Scientist: What surface does the binder cover on this putative beta-lactamase-inhibitor-like PepSY-like domain-containing protein from Bacteroidales?

The target: MKKMILAVALLLTGIVSAQADGREKPITIDNLPKAAQEFLATYFKDLTVAYAVEESKYFGSEYEVTYTDRTEVEFRADGQWSAVDRKYSAVPAAIVPQQIADFVAKMNYPGQFIRKIDRDAYSWEIELSNGLEVEFDLNFNVIDYDD

The starting minibinder, 63 residues in three helices: SKEELEELAEEVADLIKENGFNVPEAWYVINKVFDALEDELDEEEEEYLIELFEKIIKELESQ

This is the structural model for those sequences.
């Protein structure tokens, strides 16, 4: 604990803004694509933004918004959401496909909720509050379970 | 322990002050600290550390 705390402090003293050779660039919400701004206003209007970053990737920029409750929302270059991670709370029900919601309800885990959902061109993935991860294909067939 | 978390928060607050970080930059630093401690804290310790960091941010906002 003490050695790790000291190591964290040392890593932070030198170069916060220049970490990773500028691959992460701080931005404001106004710098996001319009679709991303609309998504945040629709689903997270009650949260307070902590910071936003633009990250350069092999296939173009991605965007991440982090809220003060540590909620993270990730967007592709076109402004479509790719990940919502609430950490301690359920993701908005409206962004969860009904087929996934039905699957989770059928699993019958009382008290559990979907805290993270992400999607790409090939799959959907969720994480429940108990740590269970489930991956679905685009037809919502389960293709993997991972605790 | 709470005492160790309070010491860490004080060091983070000092770093923020010494570097003249604004509020978003301070939140960025705070989130990086959480990332580094991800596997070291239980839920109760994590909540306490959040409270300590929020106090740092509120003080920074008051300036």
């Amino acid at each position: 604990m003490k050695k790790m705390i000291l190591a964290v402090a040392l890593l932070l003293t030198g170069i916060v803004s220049a970490q990773a050779d500028g691959r992460e660039k701080p931005i404001t919400i106004d710098n996001l694509p319009k679709a991303a701004q609309e998504f945040l206003a629709t689903y997270f209007k009650d949260l307070t933004v902590a910071y936003a970053v633009e990250e350069s990737k092999y296939f173009g920029s991605e965007y991440e918004v982090t809220y003060t409750d540590r909620t993270e929302v990730e967007f592709r270059a076109d402004g479509q959401w790719s990940a919502v991670d609430r950490k301690y709370s359920a993701v908005p029900a409206a962004i969860v496909p009904q087929q996934i919601a039905d699957f989770v309800a059928k699993m019958n885990y009382p008290g559990q909720f979907i805290r993270k959902i992400d999607r790409d061109a090939y799959s959907w993935e969720i994480e429940l509050s108990n740590g269970l991860e489930v991956e679905f294909d685009l037809n919502f067939n389960v293709i993997d379970y991972d605790d | 322990s709470k005492e160790e978390l309070e010491e860490l928060a004080e060091e983070v607050a000092d770093l923020i002050k010494e570097n003249g970080f604004n509020v978003p930059e301070a939140w960025y630093v705070i989130n990086k600290v959480f990332d580094a401690l991800e596997d070291e804290l239980d839920e109760e310790e994590e909540e306490y550390l959040i409270e300590l960091f929020e106090k740092i941010i509120k003080e920074l906002e008051s300036q």

Colleague: The site spans a largely hydrophobic N-terminal helix and nearby strands and loops bearing aromatic, polar and charged side chains. The structures and binding effects, however plausible, are computed rather than measured. The starting design has no reliable placement on the target.

Scientist: Each step mutates the best design so far, the parent, and residues are the binder's unless we say target. What does L8→M in helix 1 do, with P24→F and W27→S in helix 2?

Colleague: That variant ranks worse and is dropped. It gives up a rigid proline and a large indole ring, but neither design docks convincingly, so contacts cannot explain the result.

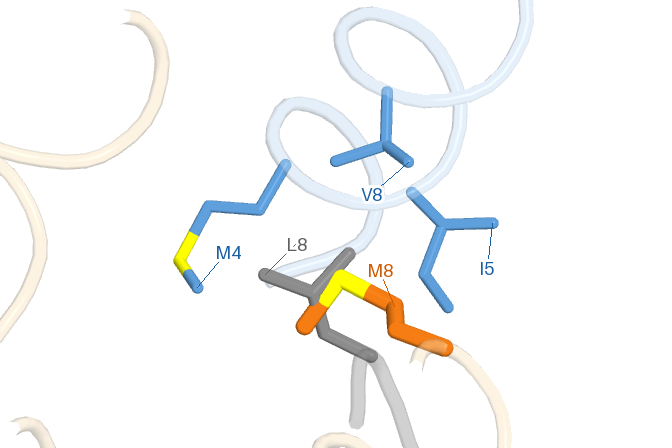
L8→M near target M4, I5 and V8, with the old side chain gray, the new one orange and target residues blue. Each close-up shows one of several predicted models, with close polar atoms joined by dashes; a bond that most other predictions lack is treated as absent in the text.

Scientist: What about F21→V in a loop, E40→Y in helix 2 and I50→V in helix 3?

Colleague: The ranking hardly moves, so the parent stays. Two hydrophobic side chains shrink and an acid turns aromatic, without settling where the binder sits.

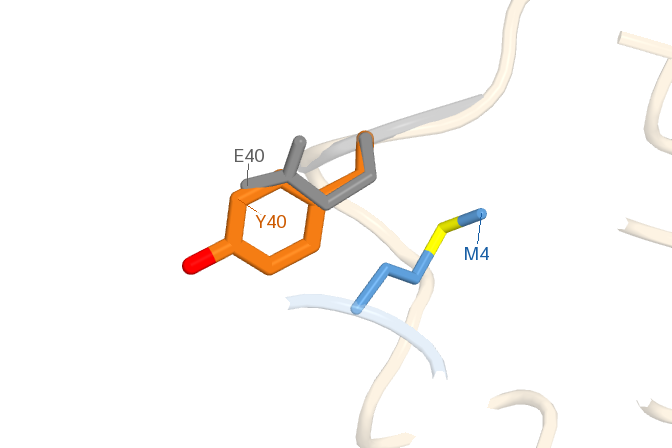
E40→Y near target M4.

Scientist: And one mutation per helix, E4→L, Y28→D and E46→F?

Colleague: Together they are expected to reduce affinity. Two acids become hydrophobic and a ring becomes an acid, with no dependable interface to show which matters.

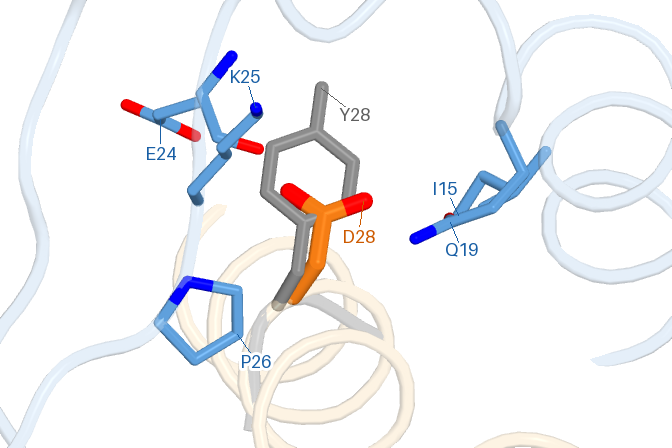
Y28→D near target I15, Q19 and E24, with the old binder overlaid on the new pose.

Scientist: How do E4→Q, L37→Y and E40→K fare?

Colleague: Predicted affinity is about unchanged. Helix 1 loses a charge, while the end of helix 2 gains a ring and reverses a charge. Placement stays uncertain, and nothing is kept.

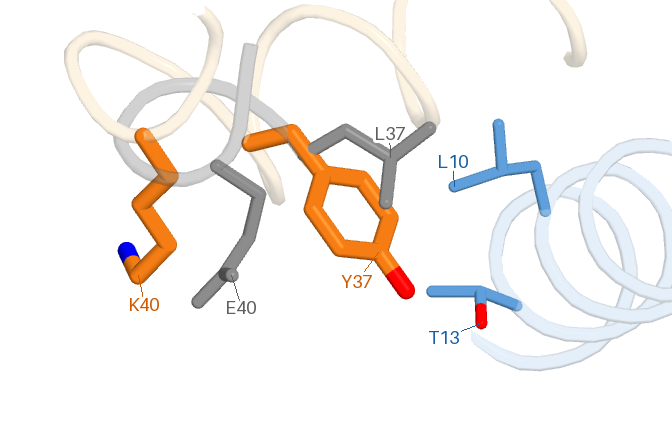
L37→Y and E40→K near target L10 and T13, with the old binder overlaid on the new pose.

Scientist: Suppose helix 2 takes W27→Y, F34→W and A36→V.

Colleague: That is expected to be a weaker binder. Branched valine generally suits a helix less than alanine, although either aromatic swap could equally be responsible.

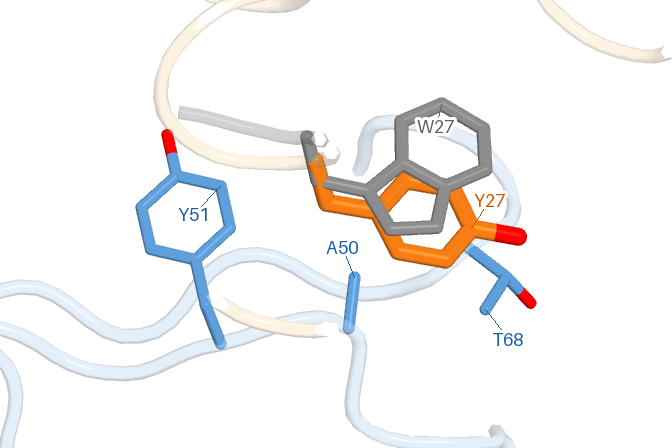
W27→Y beside target A50, Y51 and T68.

Scientist: What comes of E11→K in helix 1, with P24→Q and Y28→H?

Colleague: It ranks worse. Position 11 reverses charge, and early helix 2 gains an amide and a smaller, more polar ring. No trustworthy contacts account for the decline.

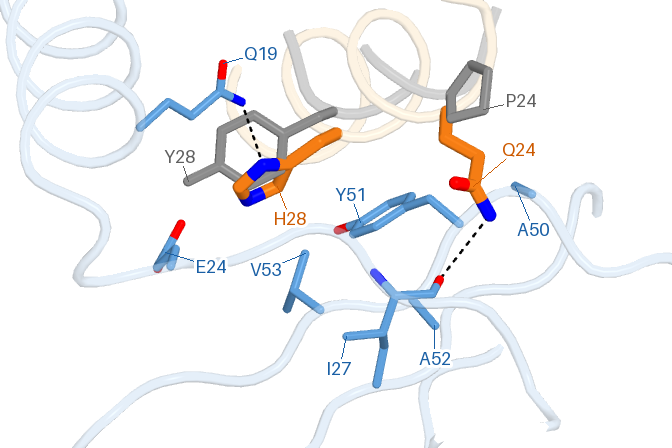
Y28→H and P24→Q near target E24, A50 and Y51.

Scientist: And N19→H in helix 1, with V29→A and A36→L in helix 2?

Colleague: This ranks about level with the parent, which stays. Helix 2 loses hydrophobic bulk at one position and gains it at another, and docking remains unresolved.

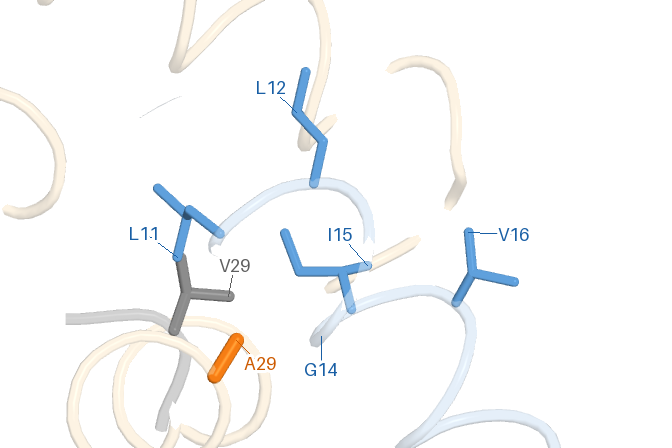
V29→A near target L11, L12 and I15.

Scientist: What about L8→I, Y28→R and E46→K?

Colleague: Little change in affinity is expected, and they are set aside. Arginine and lysine make this acidic binder less negative, but no clear binding mode emerges.

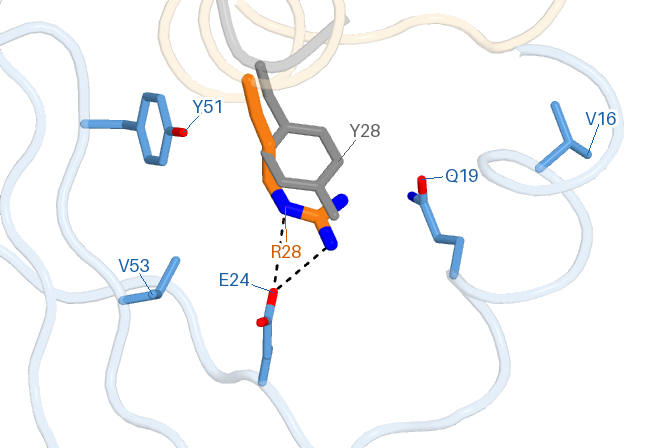
Y28→R near target Q19, E24 and Y51.

Scientist: In the middle of helix 2, what do N31→E, V33→A and F34→M do?

Colleague: They are expected to make a weaker binder. Adding charge while trimming nonpolar surface may leave less to bury, though that inference rests on chemistry alone.

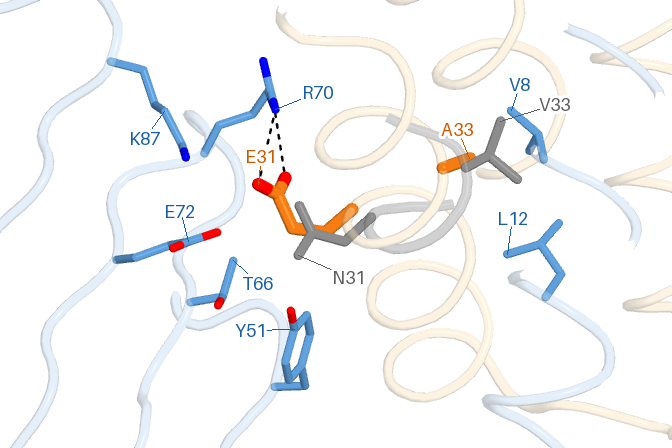
N31→E and V33→A near target V8, L12, Y51 and R70.

Scientist: How about P24→I, Y28→L and F34→Q?

Colleague: That step ranks worse. Helix 2 sheds its proline and two aromatic rings at once, and their effects cannot be separated.

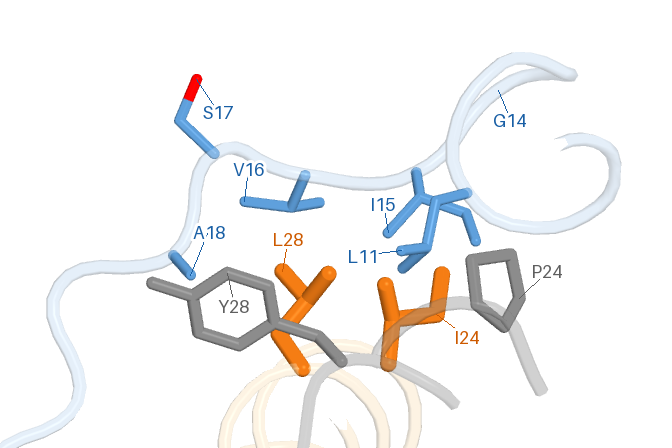
Y28→L and P24→I near target L11, I15 and A18, with the old binder overlaid on the new pose.

Scientist: And P24→I combined with W27→F and E46→D?

Colleague: Reduced affinity is expected. Phenylalanine stays aromatic and aspartate stays acidic, but both are smaller. Variants lacking P24 keep ranking worse, though always alongside other mutations.

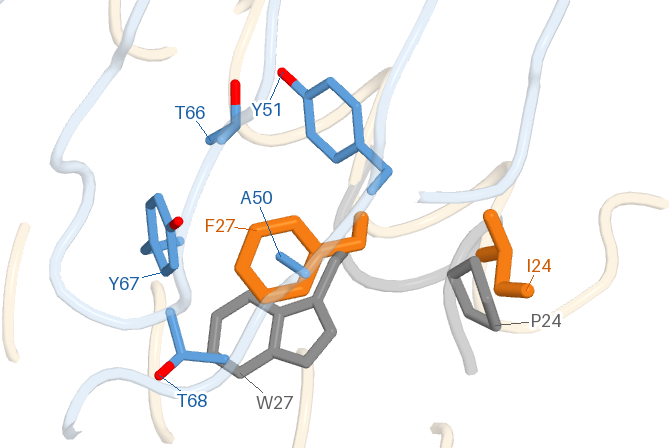
W27→F and P24→I near target A50, Y51 and T68.

Scientist: What happens with Y28→L, N31→M and A36→G?

Colleague: The result ranks worse than the parent. Glycine may loosen helix 2, and positions 28 and 31 lose hydrogen-bonding groups, but the placement is too uncertain to judge.

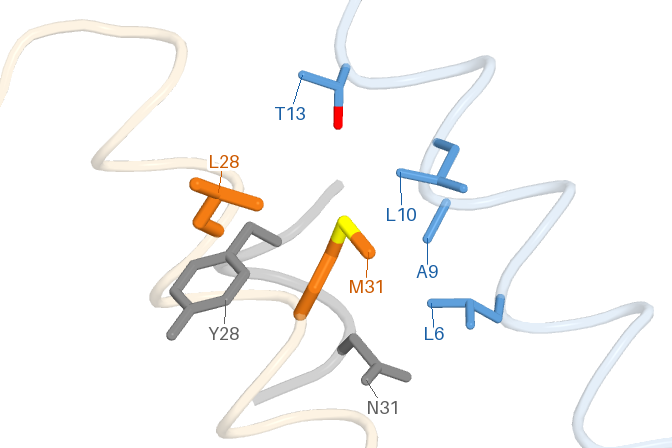
N31→M and Y28→L near target L6, L10 and T13, with the old binder overlaid on the new pose.

Scientist: And N31→M with E4→Y and Y28→W?

Colleague: This too is expected to be a weaker binder. Extra aromatic and nonpolar surface at these positions does not produce a defined interface.

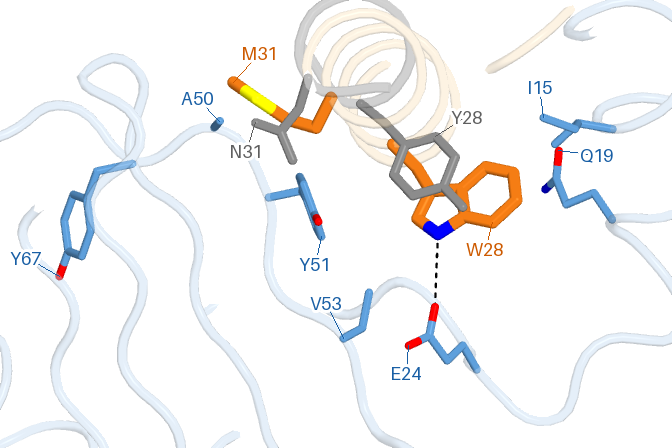
Y28→W and N31→M near target I15, E24 and Y51.

Scientist: What do L8→F, W27→K and V33→E give?

Colleague: A similar ranking, so the starting design remains the parent. Two hydrophobic residues in helix 2 become charged, perhaps at little cost because there is no settled interface to disrupt.

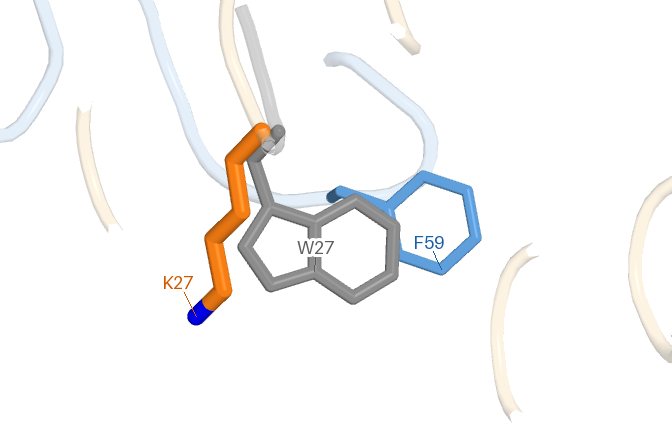
W27→K near target F59, with the old binder overlaid on the new pose.

Scientist: How about L37→G in helix 2, with E46→Q and E47→L in helix 3?

Colleague: That is expected to be a far stronger binder, and it becomes the parent. It now has a defined pose. Q46 hydrogen-bonds to target Y88, in a loop, and both Q46 and L47 rest against that tyrosine. G37 only grazes target M4.

A neutral amide and a leucine plausibly suit an aromatic ring better than two carboxylates, and glycine might leave room for the target helix. The mutations arrive together, so none earns the credit alone.

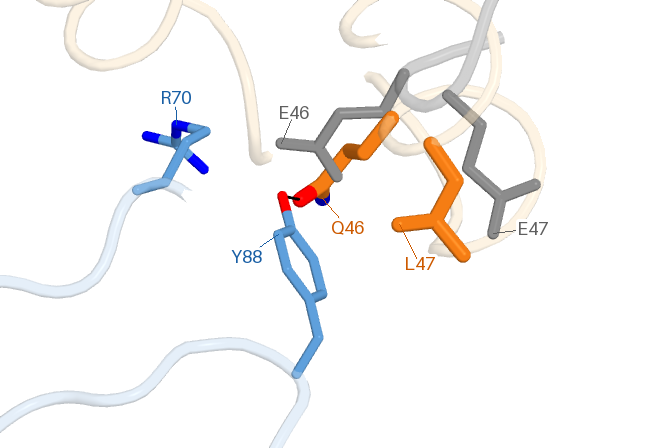
E46→Q and E47→L beside target R70 and Y88.

Scientist: From that parent, what do E11→L, N31→Q and E40→Q do?

Colleague: They are expected to reduce affinity sharply and are discarded. Some contacts look like gains: L11 lies against target I5, which E11 only brushes. Q31 touches target Y51 and T66 and hydrogen-bonds to target R70 and E72, but N31's hydrogen bond to target Y51 is gone.

E40 hydrogen-bonds to the backbone of target M1 and leans on target K3, whereas Q40 merely skims target K3 and M4. V33 also leaves target M4. The lost interactions may outweigh the new ones.

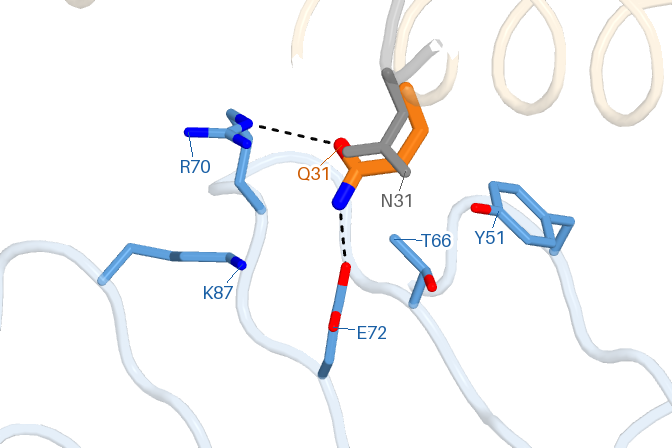
N31→Q among target Y51, T66, R70 and E72.

Scientist: And one in each helix, E18→I, W27→K and E54→D?

Colleague: That ranks far worse, and the parent stays. W27 lies against target A50, Y51 and T68, while lysine scarcely reaches the first two, probably a poor substitute for a broad ring in this pose. D54 loses E54's faint touch on target T68, and position 18 has no lasting contact either way.

Elsewhere, P24 picks up target P26, I27 and T28, and D35 moves away from the like charge of target E72. However, N31 loses its hydrogen bond to target Y51 and F34 leaves target R70, suggesting that the binder shifts.

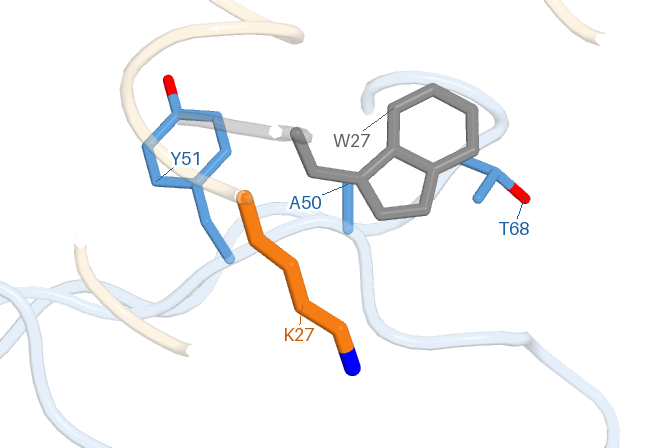
W27→K beside target A50, Y51 and T68.

Scientist: What about W27→I and N31→L, with L41→V in the loop after helix 2?

Colleague: A far weaker binder is expected, so none is kept. In the parent, W27 and N31 both engage target Y51, and L41 rests on target M4. The variant can no longer be placed reliably. Losing the ring, the amide's hydrogen bond or leucine's reach could each contribute.

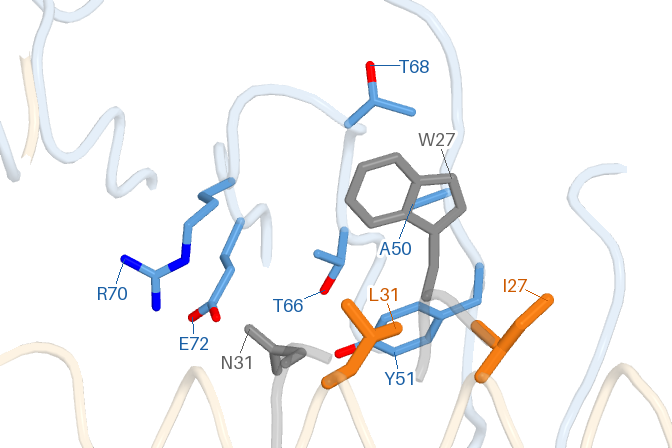
N31→L and W27→I near target A50, Y51 and T68, with the variant overlaid on the parent's pose.

Scientist: And E6→R in helix 1, with A36→E and E54→H?

Colleague: These are expected to enhance affinity and are carried forward. Where E54 only brushes target T68, H54 settles against it and hydrogen-bonds to its backbone, plausibly because histidine can donate a hydrogen bond that a carboxylate cannot. A36 hardly reaches target K3 and A7, while the longer E36 presses on target A7. Position 6 has no persistent contact before or after, and V33 loses target M4. The new contacts may explain the gain, but no mutation is isolated.

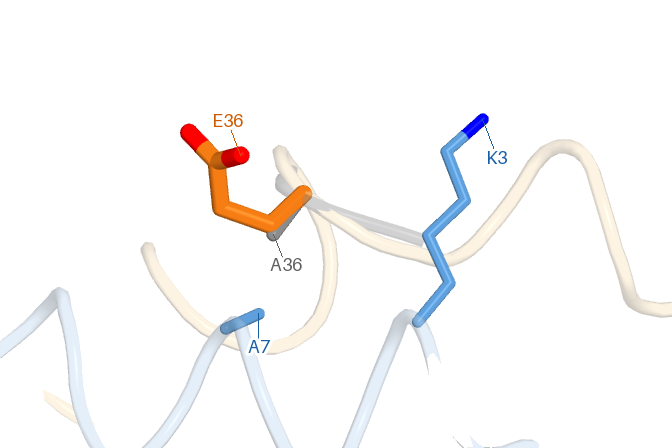
A36→E beside target K3 and A7.

Scientist: Which design is best overall?

Colleague: The one carrying E6→R, A36→E, L37→G, E46→Q, E47→L and E54→H. It ranks far better than the start, with a confidently predicted interface.

Its sequence: SKEELRELAEEVADLIKENGFNVPEAWYVINKVFDEGEDELDEEEQLYLIELFHKIIKELESQ

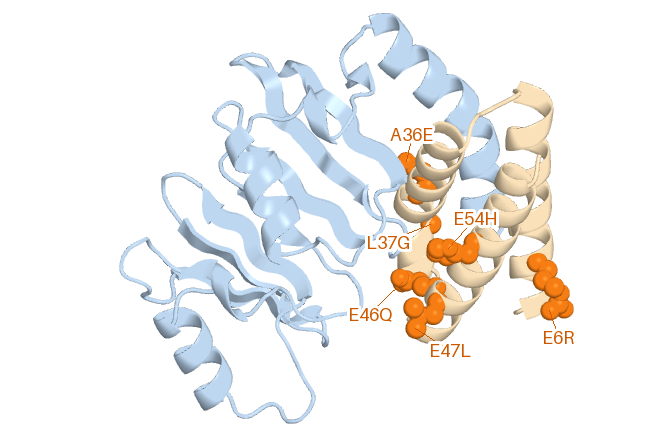
The final complex, with the target pale blue, the binder pale orange and side chains that differ from the start as orange spheres.

Scientist: So what does this target want from a binder?

Colleague: The predictions favor hydrophobic cover along the target helix: L8 and L41 on target M4, V33 on target L11, L15 on target L12 and V29 on target I15. Acids suit its tip, where D39 forms a salt bridge with target K3 and E40 hydrogen-bonds to the backbone of target M1.

Across the strands, they favor aromatics with well-placed polar groups. W27, Y28 and the short amide of N31 gather on target Y51, and Y28 hydrogen-bonds to target E24. F34 and I50 lie against target R70, which forms a salt bridge with E38. At the loops, they favor an amide at 46 and a nonpolar side chain at 47 against target Y88, and a hydrogen-bonding partner at 54 for target T68.

They disfavor variants that replace W27 or N31 once the pose is defined, even when new contacts appear. Because every step changes several residues, these preferences remain inferences from combinations.